A methionine projects from a loop of the target, a DUF2815 domain-containing protein, beside strands bearing tyrosine, valine and several lysines. An 81-residue helical minibinder was modelled around it. All structures and binding outcomes described here were computed, and none was measured.

Target sequence: MSERKKVRLITPVGTVKWFSLSKVDKFGNYTCQLVLSDSPETHDLISKIDEIGEGKKPYEKQADGSVILKLKQKREGEKRDGTKYLINPPALYDSLGKRIQGEVLEKLSIGNGSTMRAKIEVSNYEVMGVKGVSVKPKSVQFKTIVEFGDTDDGFDALEFSDNDHEGEDNDDLDF

Starting binder: QEEFDDEDAYLRRLQEEAVQALPELGPRSPEEAERRLREIVARVFRFLGLDDKDAEAFVEELLRNPEKREEFMRYVERLRQ

Predicted complex (target, then binder):
Amino acid sequence: MSERKKVRLITPVGTVKWFSLSKVDKFGNYTCQLVLSDSPETHDLISKIDEIGEGKKPYEKQADGSVILKLKQKREGEKRDGTKYLINPPALYDSLGKRIQGEVLEKLSIGNGSTMRAKIEVSNYEVMGVKGVSVKPKSVQFKTIVEFGDTDDGFDALEFSDNDHEGEDNDDLDF
Amino acid sequence: QEEFDDEDAYLRRLQEEAVQALPELGPRSPEEAERRLREIVARVFRFLGLDDKDAEAFVEELLRNPEKREEFMRYVERLRQ
């Protein structure tokens, strides 16, 4: 119905949640949530996203003014004749701009609280009467990486615990 | 763009298939019609990166609301014009 629109943007640095941009989730998508603070840069990004189309938003505004940007990219594409092809995952870069790939990437466990910015592709859609805007990550650059899993007796350098104390936590995502 | 043309044709075909699964167009059984409708809508929503719960809500609205089905049929018909 309406003209398909596409724009490429770079997000501000935000906080990562539920990072799965290097491995597909159970639905075959590379996904991540990027939490953006209440800032002029975030407002500008949201304005540009809103200009692409109306309807369902690829973000959720929080009570504190921050915005959760939802990044999704399918792994499998399909041509009109039914031929399927694989879509590359987003490229990951460290803070120096060096590509993170191969064995380094496979051993890396990106935890909630990591910070990054993303090159995104924003496009509108209207399908089955549902209008919306989607955000596809093309590449990301980490500013800081929080790892989890392999070192339980960590350094005292964590901001939330200068002393190595053991709470009764039943989740691995305690921040 | 050429990428959008392929994608739009694919999605248009799936929407037409979803219309053919509606009760008004006489599928073989209500259970088979519902199953086919759920499969098609889920495939479309996943292709777009939308949540499964949104797909389920869309199907449930179609199943319980004849006016929504008529609206959907008219929408899909307009895509061919």

That methionine, M128, lay against the binder's Q15, V41, V44, F58, F72 and Y75. Nearby, binder L48 covered target Y125 and V127, while acidic residues on the binder's first helix paired with target R4 and K6. This design served as the current lead until a variant outranked it.

The first variant, I40P/Y75F, ranked far worse. No reliable pose emerged. In the fourth helix, Y75 had hydrogen-bonded to the backbone of target E126, which requires the hydroxyl that phenylalanine lacks. I40 made no steady contact, but proline could have disrupted the second helix, so either mutation might have been responsible.

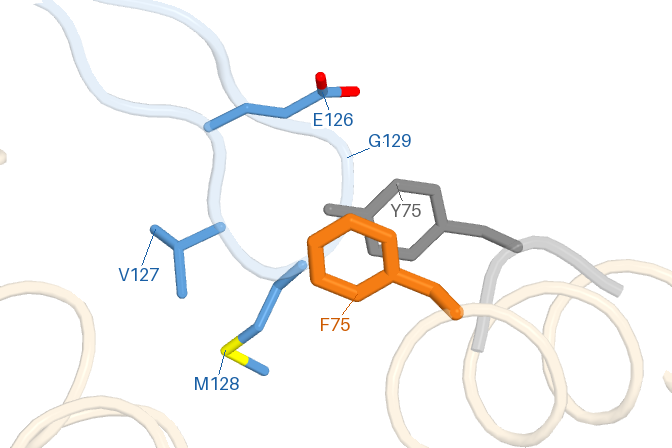
Y75F beside target E126, M128 and G129, with the old side chain gray, the new one orange and target residues blue. Only one of the repeated predictions is pictured each time, with dashes for its possible hydrogen bonds; the text goes by what most predictions agree on, which may be fewer bonds.

A9W/Y10N/Q15I, all in the first helix, was a poorer predicted binder. W9 reached target E78 and K79 as well as R80, and N10 still touched E78. Isoleucine stayed against target V127 and M128 but could not reproduce glutamine's hydrogen bond to the M128 backbone. The pose shifted, and binder F4 and E7 lost their hold on target R4.

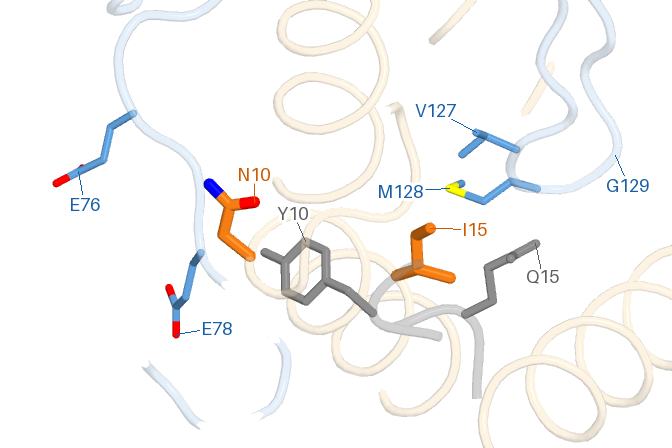
Q15I and Y10N near target E78, V127 and M128.

With Y10F/F47M/G49N, the ranking fell sharply. Y10 had rested on target E78, F47 on K74, and the loop residue G49 had grazed K72. The variant could not be placed with confidence, and those old contacts did not explain why.

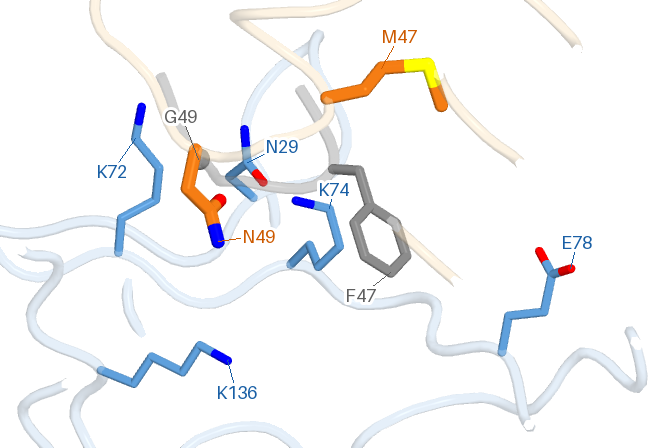
G49N and F47M with target K72, K74 and E78.

R13K/G49N ranked better and became the current lead. Binder residue 13 went from brushing target E78 to making no steady contact. Asparagine gave the loop after the second helix an amide, which hydrogen-bonded to the backbone of target K72 and K74 while the residue lay against K136. Binder D52 also gained a salt bridge to K74. The new backbone bonds were a plausible source of the gain, although G49N was not tested alone.

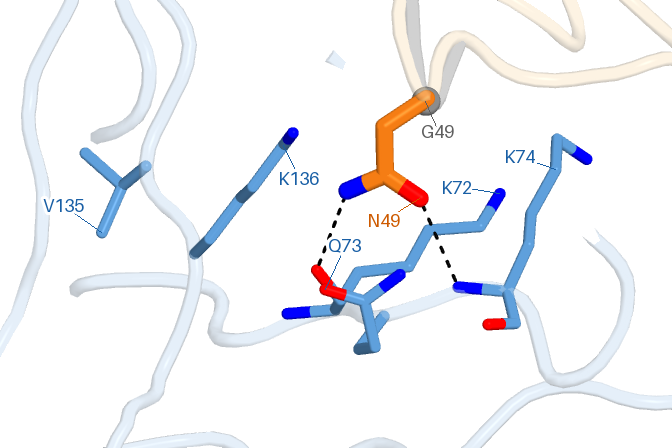
G49N beside target K72, K74 and K136, with the old binder laid onto the new pose.

F4D/L14K/Q15N proved a much poorer predicted binder. It had no dependable pose. The mutations removed a ring from target R4, K5 and K6, put a charge at binder position 14, which had no steady target contact, and shortened Q15. Asparagine may have been too short to reach the M128 backbone.

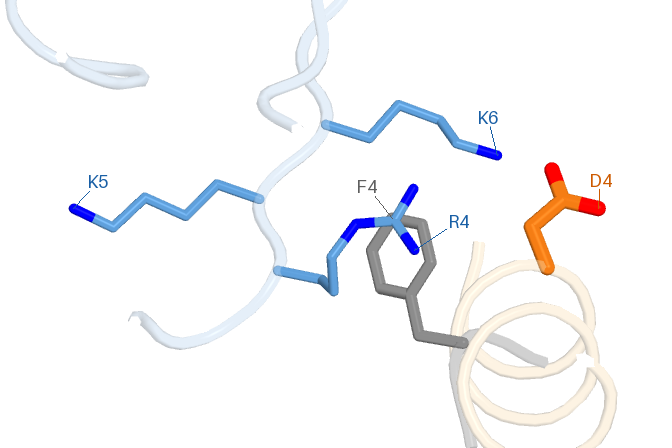
F4D near target R4, K5 and K6, with the variant laid onto the earlier design's pose.

Q1N/F4D/D6L ranked better and was carried forward. Position 1 remained clear of the target. In place of phenylalanine's packing, D4 formed salt bridges with target R4 and K6, a good charge match despite nearby E121. L6 traded the aspartate's contact with target R80 for packing on K79 and Y85, and in the shifted pose binder E7 reached K136. F4D was thus tolerated, suggesting that the previous variant had suffered from its other mutations.

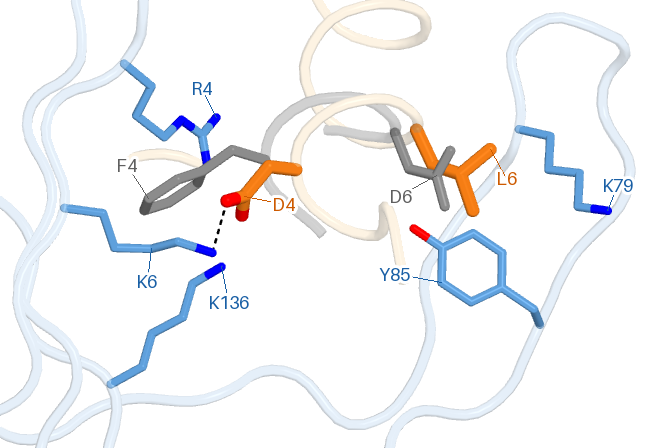
F4D and D6L with target R4, K6, K79 and Y85, the old binder laid onto the new pose.

V41Y/F72Y ranked far below the current lead. Both positions bordered target M128. Y41 added a hydrogen bond to its backbone and reached V130, but Y72 barely met the methionine and binder V44 lost contact with it. Extra bulk and hydroxyl groups may have spoiled a close nonpolar fit.

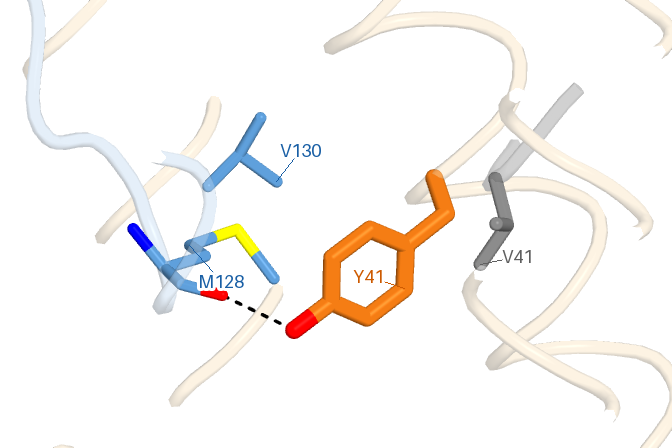
V41Y beside target M128 and V130.

The next variant, R46Y/N49S, was a poorer predicted binder. At the end of the second helix, Y46 engaged target F27 and G28 in place of R46's backbone hydrogen bond to K72. S49 kept touching K72 and bonded to it through the backbone. Elsewhere, binder D4 lost its salt bridge to R4 and L48 left Y125, losses that perhaps outweighed the new contacts.

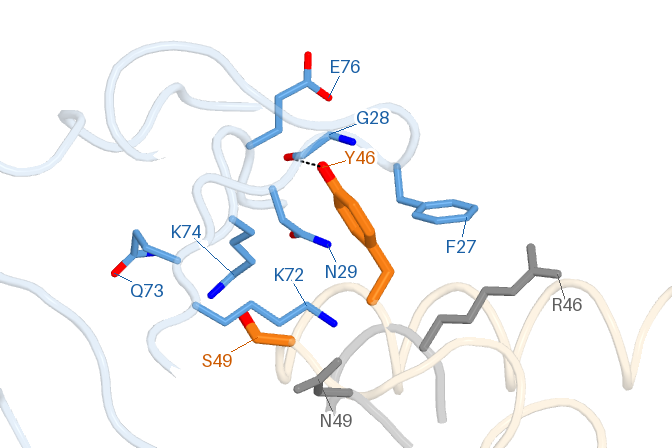
R46Y and N49S near target F27, G28 and K72.

E7R/F45R/L50R ranked far worse. No convincing complex was predicted. E7 had paired with target R4, K74 and K136, so arginine there probably met repulsion. The other arginines replaced nonpolar residues near target M128 and V130 (F45) and K56 (L50), adding more positive charge opposite a largely basic site.

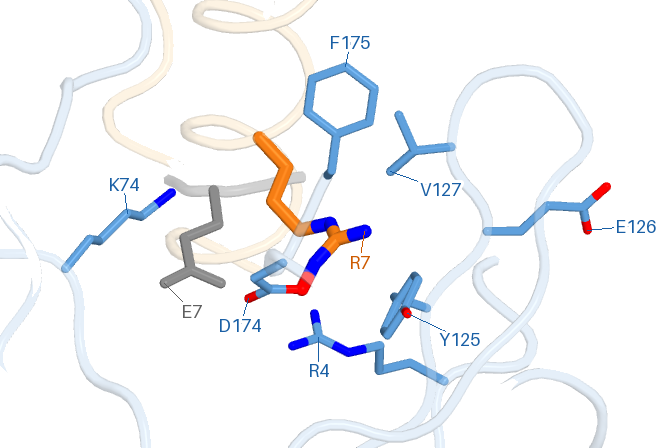
E7R with target R4, K74 and Y125.

Q15N/V44F also fell far short in the ranking. Its pose was uncertain. Both original residues had touched target M128, and the pair of mutations shortened a hydrogen-bonding side chain while possibly crowding the methionine with a ring.

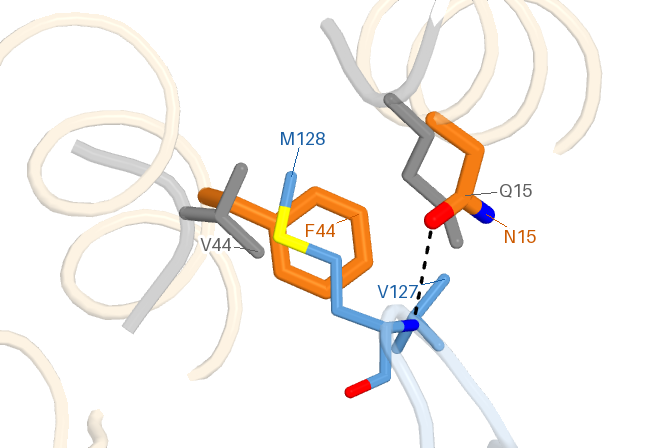
Q15N and V44F beside target V127 and M128.

D4N/E7S made a much poorer predicted binder. It too lacked a trustworthy pose. The two carboxylates had together engaged target R4, K6, K74 and K136. Neutral replacements could still form hydrogen bonds, but the result suggested that this patch needed negative charge.

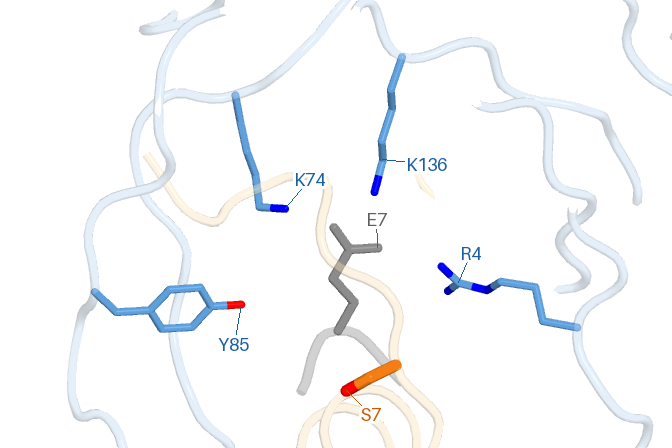
E7S near target R4, K74 and K136, with the variant laid onto the earlier design's pose.

For D4Q/K13Q/Y75N, the ranking was far worse. Q4 merely rested on target R4 where aspartate had formed salt bridges, and binder E7 lost R4 too. Q13 stayed against target R80 without lysine's hydrogen bond to its backbone. N75 gave up the tyrosine's hold on target E126, M128 and G129. Separate parts of the interface were stripped together, leaving the blame unresolved.

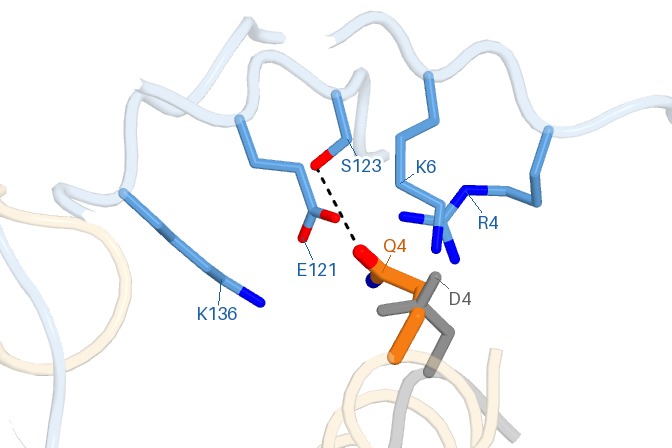
D4Q with target R4, K6 and E121.

Y10F/L48A/L50A was a better predicted binder and took over as the current lead. The ring at position 10 moved from target E78 to R80. A48 kept the leucine's contacts with target Y125 and V127, while A50, whose predecessor had touched K56, now met Y125 and made a backbone hydrogen bond to K72. The pose shifted, and binder R43 paired with E78. Smaller side chains may have let the helix end and loop settle closer to the target's strands.

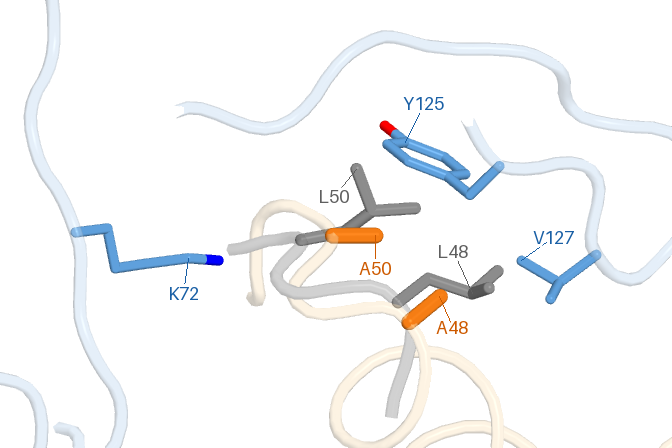
L48A and L50A beside target K72, Y125 and V127, with the old binder laid onto the new pose.

V44A/F47M, both in the second helix, ranked better still and was kept. A44 gave up target V127 but retained M128, and M47 preserved a backbone hydrogen bond to K74. Binder D4 recovered a salt bridge to K6, and F10 spread onto E78 and K79. Since the gains lay elsewhere, reduced bulk perhaps improved the overall seating. Y10F, F47M and G49N, unsuccessful together earlier, now coexisted in the current lead, showing how much the surrounding sequence mattered.

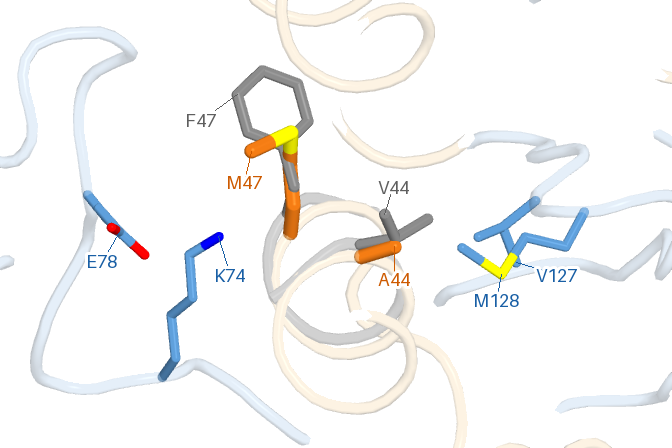
V44A and F47M with target K74, V127 and M128.

A9Q/F45L was a far poorer predicted binder. Q9 gained a backbone hydrogen bond to target R80, which alanine had only skimmed, and L45 touched the same V127, M128 and V130 as phenylalanine. Binder F10 lost R80, and R46 lost its backbone bond to K74. Leucine may have filled the nonpolar patch less well, but the contacts did not account for so large a drop.

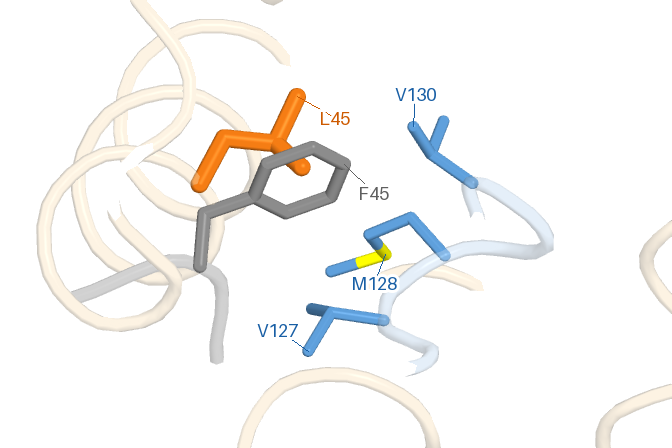
F45L against target V127, M128 and V130.

Q15N/A48G/N49G ranked worse than the current lead. N15 lost the hydrogen bond to the backbone of target M128, and G48 scarcely reached Y125 and V127. G49 surrendered asparagine's bonds to target S134 and the K72 backbone. Trimming had apparently gone too far, and adjacent glycines may also have loosened the end of the helix.

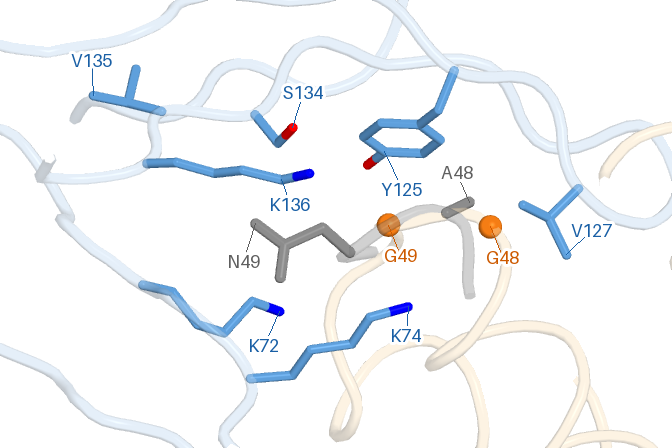
N49G and A48G near target K72, Y125, V127 and S134.

The conservative pair L11V/D51E gave a poorer predicted binder. V11 still touched target V127 from the first helix, and the longer E51 formed a salt bridge with K72, which aspartate had hardly reached. However, binder R46 and M47 both lost their backbone hydrogen bonds to K74, so the new ion pair may have come at the cost of a close fit along the strand.

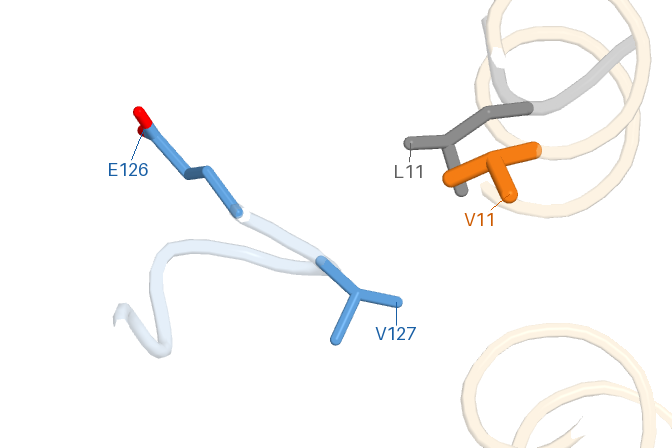
L11V beside target E126 and V127.

A18W/N49Q/D54Y ranked far worse. W18, in the first helix, lost even alanine's slight contact with target M128. Q49 bonded to target K72 and K74 but no longer to S134, and Y54, in the third helix, lay on K56 without aspartate's salt bridge. Binder F10 also lost K79 and R80, and L11 lost V127, suggesting that the larger residues disturbed the first helix's fit.

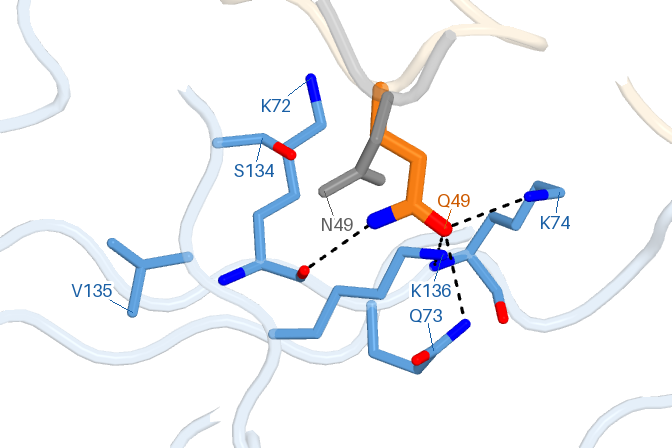
N49Q with target K72, K74, S134 and K136.

The best design was therefore the V44A/F47M variant, which also carried Q1N/F4D/D6L, R13K/G49N and Y10F/L48A/L50A. It ranked far better than the start and had a confidently predicted interface.

Final binder: NEEDDLEDAFLRKLQEEAVQALPELGPRSPEEAERRLREIVARAFRMANADDKDAEAFVEELLRNPEKREEFMRYVERLRQ

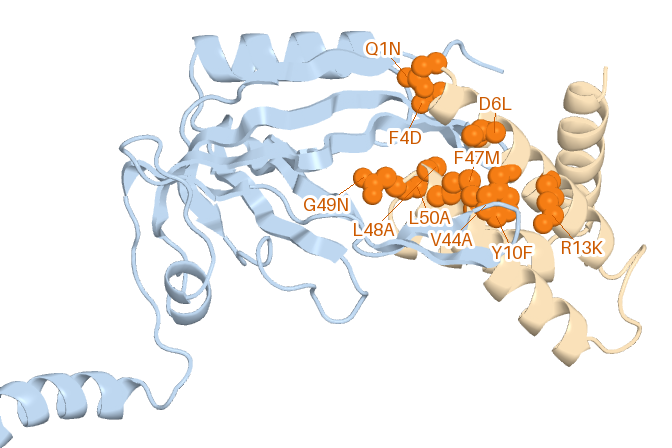
The whole final complex, with the target pale blue, the binder pale orange and side chains that differ from the start shown as orange spheres.

The predictions favored a nonpolar enclosure for target M128, built from binder V41, A44, F45, F58 and F72, with Q15 and Y75 hydrogen-bonding to the adjacent target backbone. They favored acidic residues at binder positions 4, 7 and 8 opposite target R4 and K6, along with R43 opposite E78, D54 opposite K56, and a ring at position 10 against E78 to R80. Along the target's strands, the preferred arrangement was alanine at binder positions 48 and 50 against Y125, asparagine at 49 bonding to K72 and S134, and backbone bonds from 46 and 47 to K74.

Because mutations came in groups, these preferences were inferred from combinations. The changes to avoid, on these predictions, were added bulk around target M128, neutralizing or reversing the acidic patch, replacing binder Q15 or Y75, and trimming positions 48 and 49 to glycine. New contacts seldom paid when established ones were lost.